Scientist: A proline sits in a loop at the heart of this site, on an extradiol dioxygenase from Gammaproteobacteria. Our binder is a nanobody, numbered sequentially along its chain.

The target sequence is: MAICRVDTVSIPVSDQNQALQFYRDVLGFELIRDHAESQQTRWVQLVPKGAETTISLVKPFAGMEAGGIQGLVVQTYDIQSTHQELTGRGVALSEIITMMEGRFATFNDPDGNGWVLIESTGSMLA

The starting nanobody is: EVQLVESGGGLVQAGGSLRLSCAASGFTVSGKNTYWYRQAPGKEREWVAAIYGRRFLMYADSVKGRFTISRDNSKNTVYLQMNSLKPEDTAVYYCNVRDVRLFKPKKEYWGQGTQVTVSS

Folding the sequences together gives this model.
């Protein structure tokens, strides 16, 4: 049996309510789970609309720090429009950088987890 | 050296207002993520309000509509305007600034806190 996909990426955050507002209300991810097992354990899981791989907003566990992940990548089909929309919502995006493979910009979440927003023509992934 | 100094706390009756200030020195608050947290005795510290990046404002549900976070870049100061205060708002309030940079460890700074006491 083989690994078939990445199911969930855990994003270490200092406060799950703060992070939820960012990912859902600023980035536009869809909330699919918000379930408390106890006062100490809460599952908060989101996904970009229509995508399969999810993110989970977690309090750090062994070896993690809130904001300690860099190089998380998300894709858009229209980086100019997406950049304008997110900047208008207050996201501190870098300038759009053009490379041979396409365009990208970077940003961090409230805790400092680093994201790269890439543009794909769609034809490279078909 | 880098400092964050909160002020403006005190005793106030329920329904009253207070304005907290957080003055930064040794760095600028402009463009950085800025936060207010609070901690009541015997409870975990909880997030209250944030300015993410340049001007995106975020609030905990328990304070929405009553508290307003702001930043005055010319004074290098962050504020928390607290209106319609309730006894459950009683806590030590902390200012926090995060200088977040891609591919580098964040720099994070905390103030020492200011006490807010709301009497019924």
């Amino acid at each position: 049996m083989a690994i078939c996909r990445v199911d969930t990426v855990s994003i270490p955050v200092s406060d799950q309510n703060q992070a939820l507002q960012f990912y859902r209300d600023v980035l536009g991810f869809e909330l699919i789970r918000d379930h408390a097992e106890s006062q100490q354990t809460r599952w908060v899981q989101l996904v970009p609309k229509g995508a399969e791989t999810t993110i989970s907003l977690v309090k750090p566990f062994a070896g993690m720090e809130a904001g300690g992940i860099q190089g998380l990548v998300v894709q858009t089909y229209d980086i100019q429009s997406t950049h304008q929309e997110l900047t208008g919502r207050g996201v501190a995006l870098s300038e759009i950088i053009t490379m041979m493979e396409g365009r990208f910009a970077t940003f961090n979440d409230p805790d400092g987890n680093g994201w790269v927003l890439i543009e794909s023509t769609g034809s490279m992934l078909a | 050296e880098v400092q964050l100094v909160e002020s403006g706390g005190g005793l106030v009756q329920a329904g009253g207002s207070l304005r907290l200030s957080c003055a930064a020195s040794g760095f600028t608050v402009s463009g950085k993520n800025t936060y207010w947290y609070r901690q009541a005795p015997g409870k975990e510290r909880e997030w209250v309000a944030a300015i993410y990046g340049r001007r995106f404002l975020m609030y905990a549900d328990s304070v929405k509509g009553r508290f307003t976070i702001s930043r005055d870049n010319s004074k290098n100061t962050v504020y928390l305007q607290m209106n319609s205060l309730k006894p459950e708002d009683t806590a030590v309030y902390y200012c926090n600034v995060r200088d977040v940079r891609l591919f580098k460890p964040k720099k994070e700074y905390w103030g020492q806190g200011t006490q807010v006491t709301v009497s019924s």

How do they meet?

Colleague: Every structure and outcome here is a computed prediction, with no assay behind it. That proline is the target's Pro110, and the nanobody's Tyr35 and Tyr52 both rest against it. CDR2 and the neighbouring framework cover a helical patch including target Gln18, Gln21 and Phe22, while CDR3 lies across target Asn108, Asp111 and Gly112.

Scientist: What does p.Tyr52Thr do in CDR2?

Colleague: It is predicted to diminish binding sharply. Tyr52 packs against target Phe22, Gly90, Val91 and Pro110, and hydrogen-bonds to the backbone of Asn108. Threonine is probably too short to fill that largely nonpolar space, and the mutant has no reliable docked position. The starting design remains the current lead.

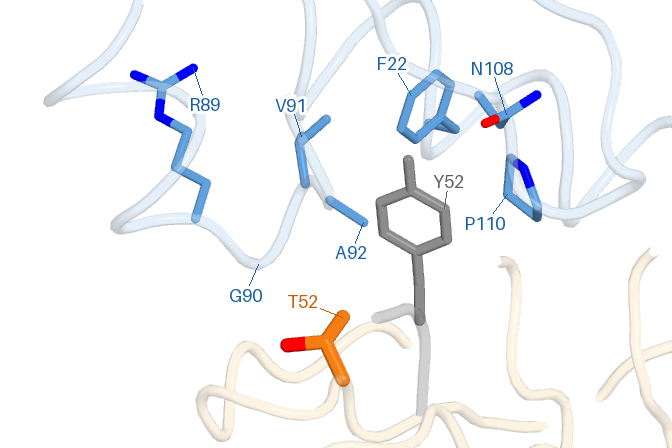
The p.Tyr52Thr change near target Phe22, Val91, Asn108 and Pro110, with the old side chain gray, the new one orange and target residues blue. These views use one predicted model apiece and draw its polar contacts as dashes; the discussion ignores those that don't recur across predictions.

Scientist: And p.Phe56Tyr in CDR2 with p.Val100Phe in CDR3?

Colleague: The pair is predicted to boost binding and becomes the current lead. Val100 touches target Asn108 and Gly112, whereas Phe100 also covers Pro110 and Asp111, plausibly because a flat ring spreads further over the loop. Tyr56 keeps target Val26 but lets go of Arg89 and Gly90. Elsewhere, binder Leu102 loses target Gly114, and Phe103 loses its backbone hydrogen bond to target Gln70. This mutant alone cannot divide the credit between the changes.

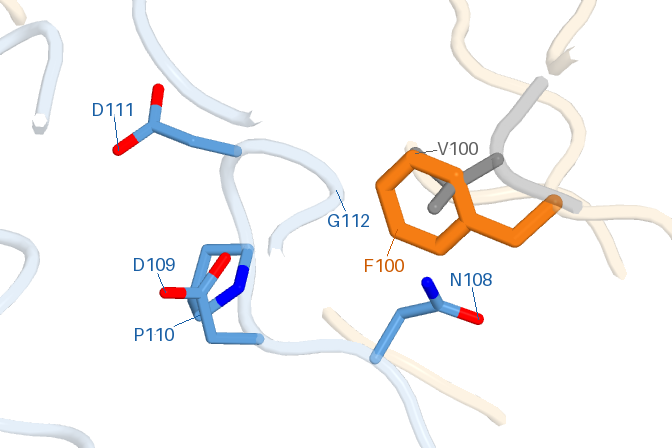
The p.Val100Phe change beside target Asn108, Pro110, Asp111 and Gly112.

Scientist: How about p.Arg98Lys, also in CDR3?

Colleague: A boost in binding is predicted, so Lys98 joins the current lead. Arg98 forms a salt bridge with target Asp111 and a hydrogen bond to the Pro110 backbone, while lysine simply lies against Asp111. Those contacts don't explain the gain, though a slimmer side chain that keeps the positive charge might fit more easily.

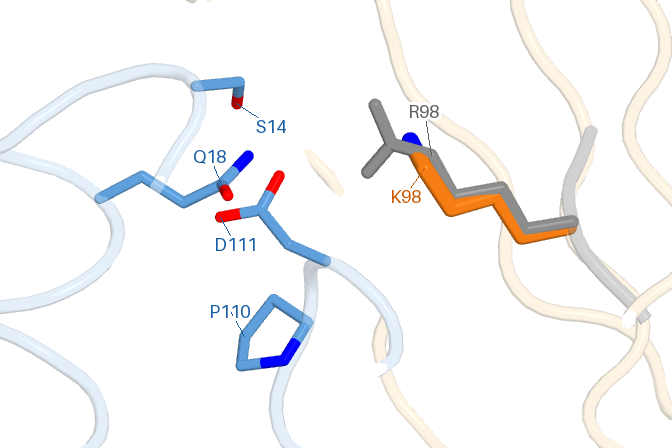
The p.Arg98Lys change with target Ser14, Gln18, Pro110 and Asp111.

Scientist: What happens with p.Arg101Glu?

Colleague: The prediction is greatly diminished binding, and the change is not kept. Neither arginine nor glutamate at this CDR3 position makes a lasting contact with the target. The charge reversal may act indirectly, perhaps through the loop's shape, but the contacts offer no explanation.

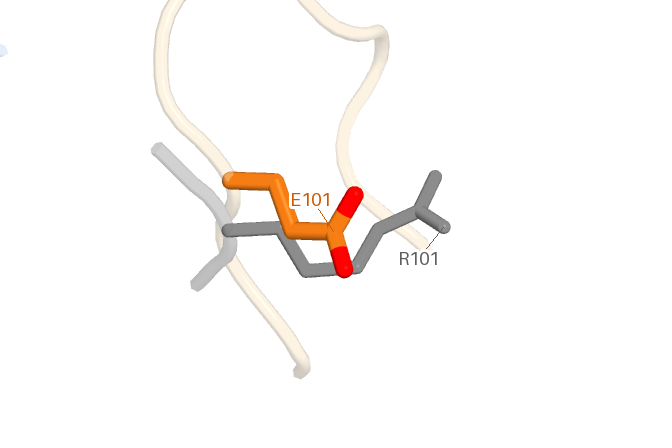
The p.Arg101Glu change, with no target residue near enough to be drawn.

Scientist: What if we make p.Phe100Val in the current lead?

Colleague: Going back to valine is predicted to diminish binding substantially. It retains target Asn108 and Gly112 but gives up Pro110 and Asp111. Binder Leu102 and Phe103 recover their earlier contacts, and Asn33 gains a hydrogen bond to the target's Pro110 backbone, yet these evidently don't compensate. Because this change stands alone, it shows that the ring matters in this background. Phe100 stays.

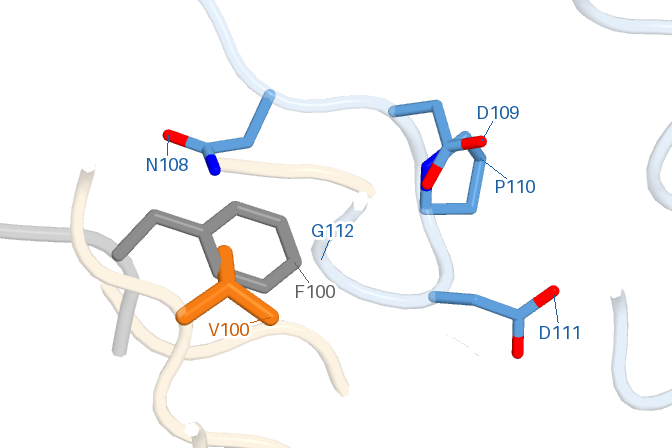
The p.Phe100Val change beside target Asn108, Pro110, Asp111 and Gly112.

Scientist: Take p.Asn33Ser, p.Thr34Val, p.Arg55Gly and p.Lys107Glu together.

Colleague: Together they are predicted to diminish binding severely, so the current lead stands. Of the original residues, only Arg55 in CDR2 has a steady contact, a hydrogen bond to the backbone of target Gly88. The mutant has no dependable pose. Losing that bond could contribute, as could altered CDR1 shape or CDR3 charge, but the effects can't be separated.

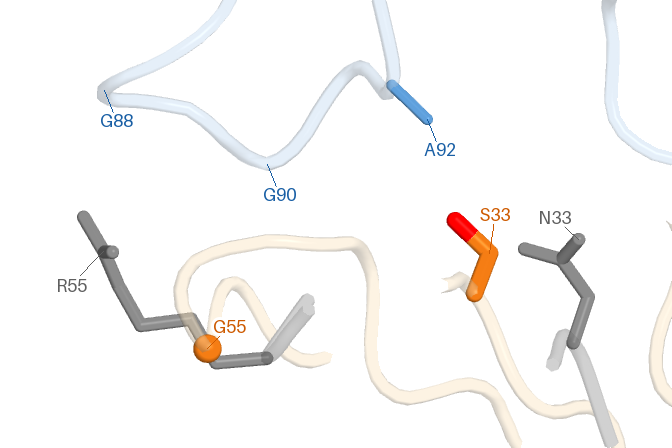
The p.Arg55Gly and p.Asn33Ser changes, with target Gly88, Gly90 and Ala92.

Scientist: What about p.Tyr35Ile, p.Arg54Lys, p.Phe100Tyr and p.Phe103Trp?

Colleague: This set is predicted to diminish binding heavily and is dropped. Tyr35 in CDR1 packs against target Pro110 and hydrogen-bonds to its backbone, a bond that isoleucine's side chain cannot make. Phe100 covers the same loop, whereas Arg54 only grazes target Gly90 and Phe103 has no stable partner here. No convincing complex emerges, so disruption around the proline is only a reasonable guess.

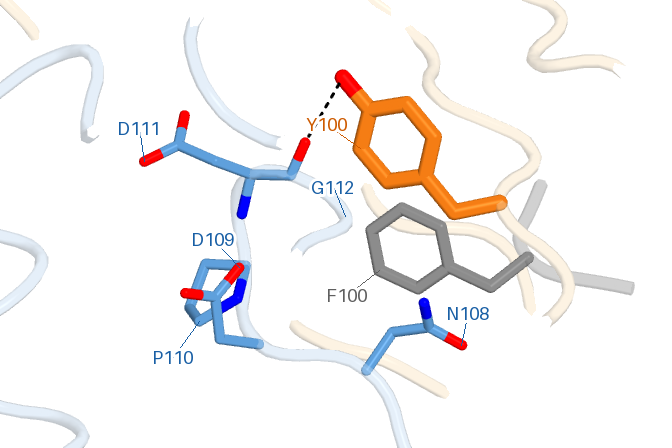
The p.Phe100Tyr change near target Asn108, Pro110, Asp111 and Gly112.

Scientist: And p.Asn33Ser, p.Arg54Gly, p.Arg101Glu and p.Leu102Phe?

Colleague: This mutant is predicted to boost binding, and all its changes enter the current lead. Leu102 touches target Ser94 and Thr106, while Phe102 lies on Thr106 and Val116, strand residues whose methyl groups could suit an aromatic ring. Ser33, Gly54 and Glu101 make no steady contacts. Binder Tyr56 gains target Gly90, and Arg55 loses its bond to Gly88.

Phe102 is a tempting explanation, but nothing isolates it. Notice that p.Arg101Glu, so costly alone, is accommodated here, which suggests that its effect depends on the accompanying residues.

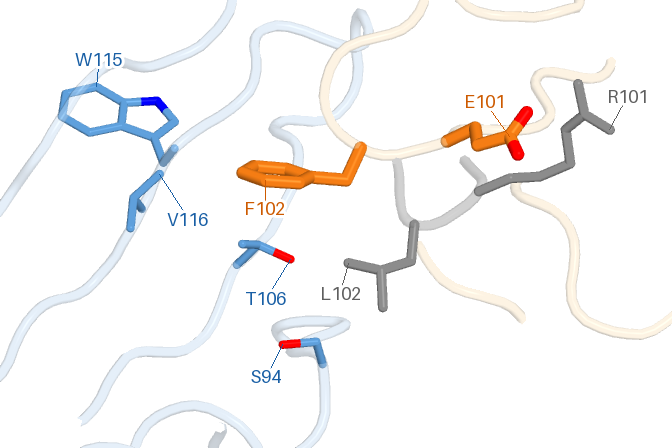
The p.Leu102Phe and p.Arg101Glu changes, with target Ser94, Thr106 and Val116.

Scientist: Suppose CDR3 takes p.Lys98Tyr, p.Phe100Asn, p.Phe102Gly and p.Phe103Leu.

Colleague: Binding is predicted to diminish steeply, and none is retained. In the current lead, Lys98 meets target Asp111, Phe100 covers the proline loop, Phe102 lies on Thr106 and Val116, and Phe103 rests on Gln70 and Gly71. Replacing those rings with smaller residues probably removes much of the packing surface, and the charge beside Asp111 goes too. The mutant cannot be placed with confidence.

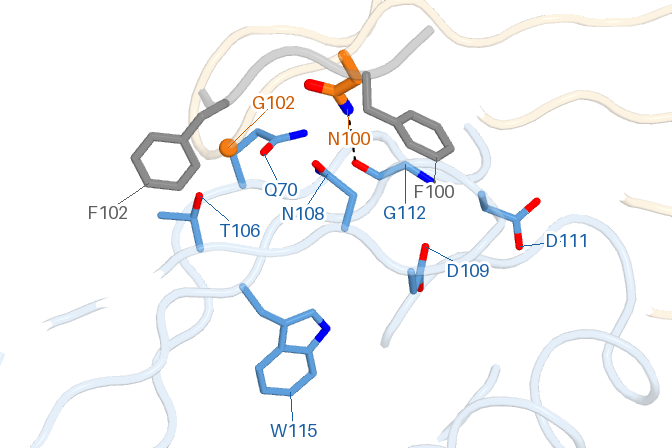
The p.Phe102Gly and p.Phe100Asn changes near target Thr106, Asn108, Asp111 and Gly112.

Scientist: How does p.Tyr52Arg fare?

Colleague: Arginine is predicted to diminish binding drastically, so Tyr52 stays. The tyrosine sits against target Phe22, Val91 and Pro110 and bonds to the Asn108 backbone, while the mutant has no trustworthy pose. Arginine has the length threonine lacks, but it brings a charge into nonpolar surroundings. Both results suggest that this spot needs the ring's shape and character.

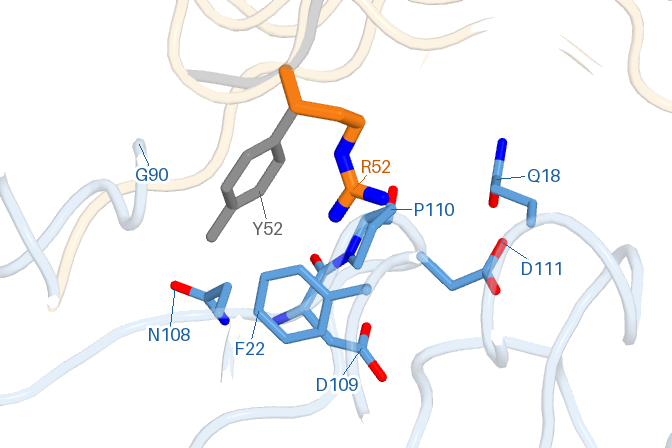
The p.Tyr52Arg change, laid onto the earlier design's pose, near target Phe22, Asn108 and Pro110.

Scientist: What comes of p.Tyr56Phe with p.Phe102Pro?

Colleague: Strongly diminished binding is the prediction, leaving the current lead as it is. Tyr56 by now contacts target Val26, Arg89 and Gly90, and Phe56 keeps only Val26. Pro102 touches target Ser94 in place of Thr106 and Val116. Binder Arg55 picks up target Gly90, and Phe103 moves onto Ile97 and Thr106. Meanwhile binder Tyr37, Met58 and Lys98 lose target Ser14, Phe22 and Asp111, respectively. Proline's constrained backbone may reshape CDR3, though either change could contribute.

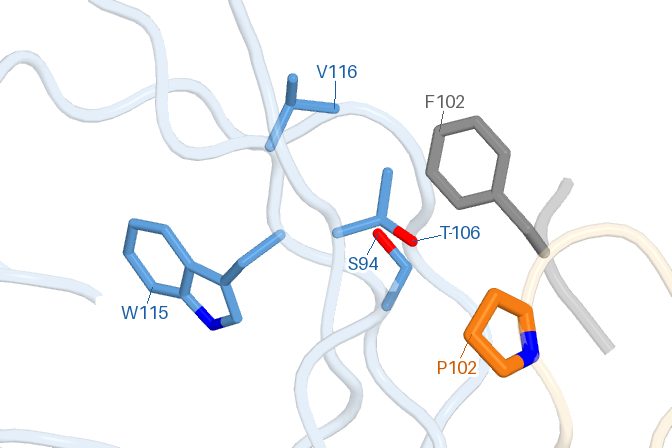
The p.Phe102Pro change with target Ser94, Thr106 and Val116.

Scientist: And p.Gly53Leu with p.Tyr56Ala, both in CDR2?

Colleague: They are predicted to diminish binding by a wide margin and are not adopted. Leu53 packs on target Ala92, which glycine only brushes, and binder Arg55 reaches it too. But Ala56 merely skims Gly90, abandoning the helical residues Val26 and Arg89. The new packing may be a poor trade for the ring, or leucine may strain a loop that suits glycine.

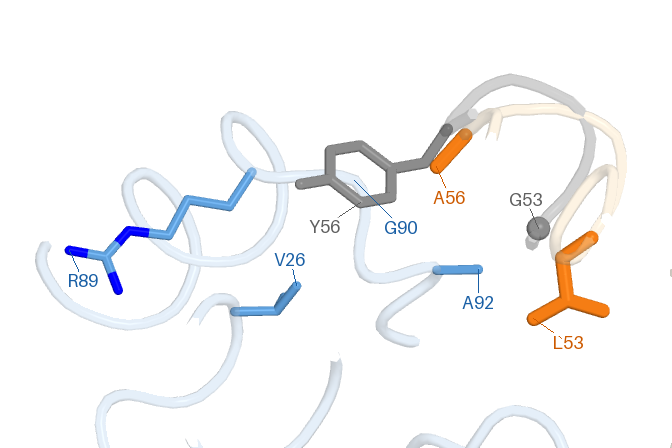
The p.Tyr56Ala and p.Gly53Leu changes beside target Val26, Arg89, Gly90 and Ala92.

Scientist: What of p.Tyr35Trp, p.Tyr52Asn, p.Phe100Tyr and p.Phe103His?

Colleague: Predicted binding diminishes markedly, with no change to the current lead. Tyr35, Tyr52 and Phe100 all touch target Pro110, Tyr35 also meets Gln18, and Phe103 lies on Gln70 and Gly71. With these replaced, no credible pose remains. A small polar residue at position 52 is a likely liability given the earlier substitutions there, but the others aren't cleared.

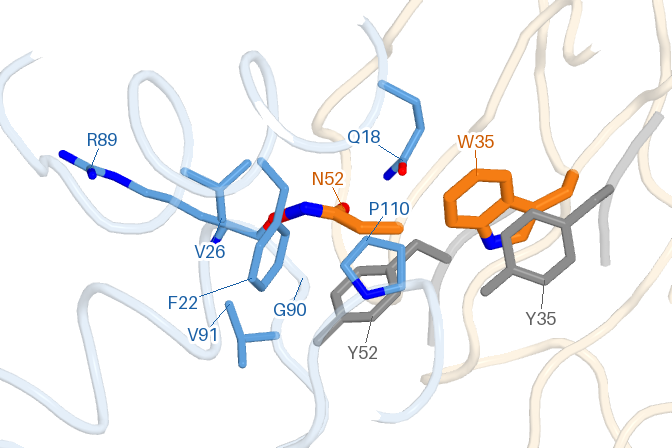
The p.Tyr52Asn and p.Tyr35Trp changes near target Gln18, Phe22, Val91 and Pro110.

Scientist: Consider p.Tyr56Asp, p.Phe100Lys, p.Phe103Thr and p.Lys106His.

Colleague: That combination is predicted to diminish binding greatly and is set aside. The rings covering target Val26, Pro110 and Gln70 give way to charged or small polar side chains. Lys106 in CDR3 hydrogen-bonds to the backbones of target Ala66 and Asp111, which the shorter histidine may not reach. The mutant's placement is too uncertain to say which loss matters most.

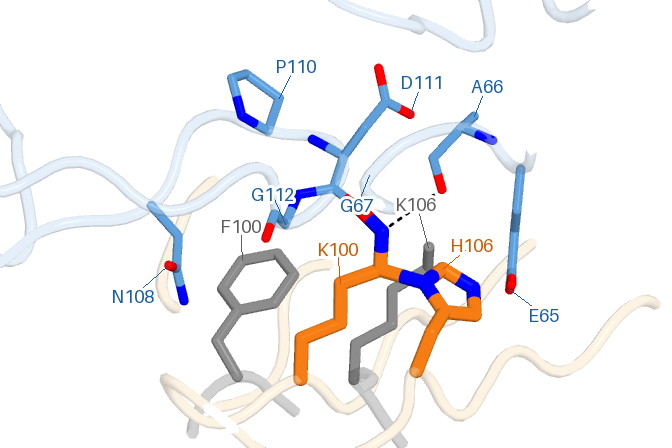
The p.Phe100Lys and p.Lys106His changes with target Ala66, Asn108, Pro110 and Asp111.

Scientist: How do p.Tyr35Gln and p.Tyr56Asn compare with the current lead?

Colleague: They are predicted to diminish binding considerably, so both tyrosines stay. Gln35 hydrogen-bonds to target Gln18 but loses both the packing and the backbone bond at Pro110. Asn56 bonds to the backbone of target Gly90 in place of packing across Val26, Arg89 and Gly90. Taken together, the new hydrogen bonds seem unable to replace the surface that the rings cover.

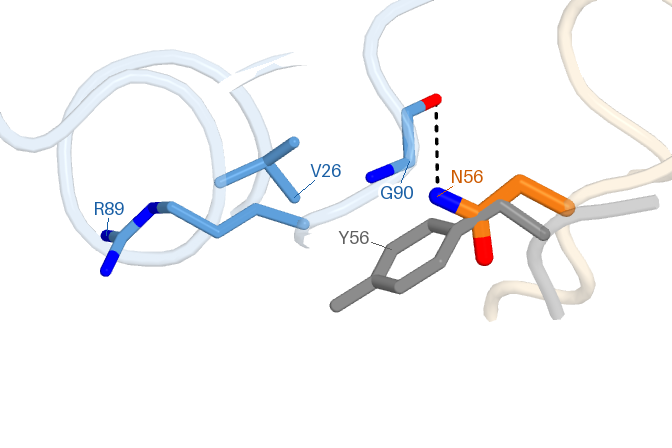
The p.Tyr56Asn change beside target Val26, Arg89 and Gly90.

Scientist: And p.Tyr52Phe with p.Phe100Trp?

Colleague: Although both positions stay aromatic, binding is predicted to diminish sharply, and neither change is kept. Phe52 holds on to target Phe22, Val91 and Pro110 and adds Asp109, but it has no hydroxyl to bond to the Asn108 backbone. Trp100 keeps Asp111 and Gly112 while losing Asn108 and Pro110. Binder Lys106 swaps its bond to the target's Asp111 backbone for one to Gly67. The missing hydroxyl, the bulkier ring or both could be responsible.

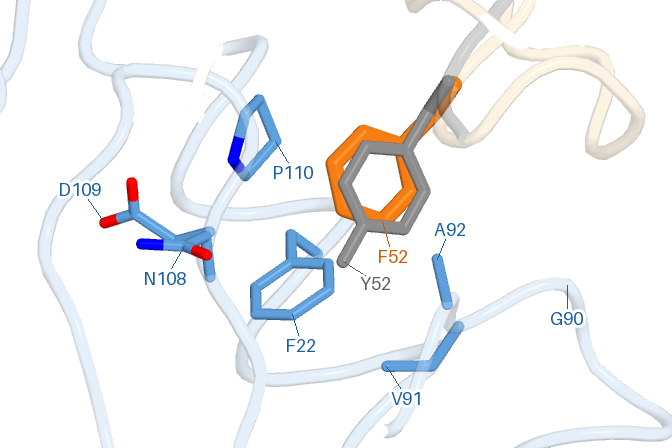
The p.Tyr52Phe change with target Phe22, Val91, Asn108, Asp109 and Pro110.

Scientist: Which design comes out best overall?

Colleague: The current lead, carrying p.Asn33Ser, p.Arg54Gly, p.Phe56Tyr, p.Arg98Lys, p.Val100Phe, p.Arg101Glu and p.Leu102Phe. It is predicted to bind far better than the start, with a confidently modelled interface.

Its sequence is: EVQLVESGGGLVQAGGSLRLSCAASGFTVSGKSTYWYRQAPGKEREWVAAIYGGRYLMYADSVKGRFTISRDNSKNTVYLQMNSLKPEDTAVYYCNVKDFEFFKPKKEYWGQGTQVTVSS

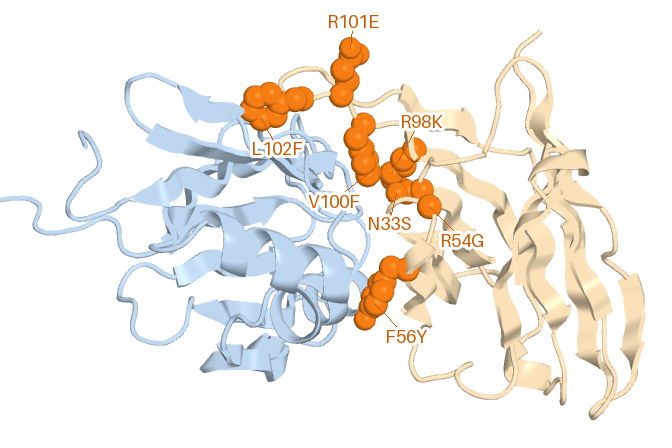
The whole final complex, with the target pale blue, the binder pale orange and side chains that differ from the start as orange spheres.

Scientist: So what does this target want from a binder?

Colleague: The predictions favor aromatic rings gathered around target Pro110, from binder Tyr35, Tyr52 and Phe100, with the tyrosines also bonding to the target's backbone. Single changes support Tyr52, Phe100 and the choice of lysine over arginine at position 98, beside target Asp111. Evidence from combined changes points to Tyr35, to Tyr56 against target Val26 and Arg89, and to Phe102 on Thr106 and Val116.

Binder Trp47, Met58 and Tyr59 hold the helix around target Gln21, and Glu44 pairs with target Lys59, though none of these is varied. Binder Glu108 sits near the like-charged target Glu65, a possible weak spot.

The predictions argue against replacing the central rings with small or charged residues, and against assuming that any aromatic will do. Even a position with no steady contact, such as binder residue 101, needs judging in the context of the whole design.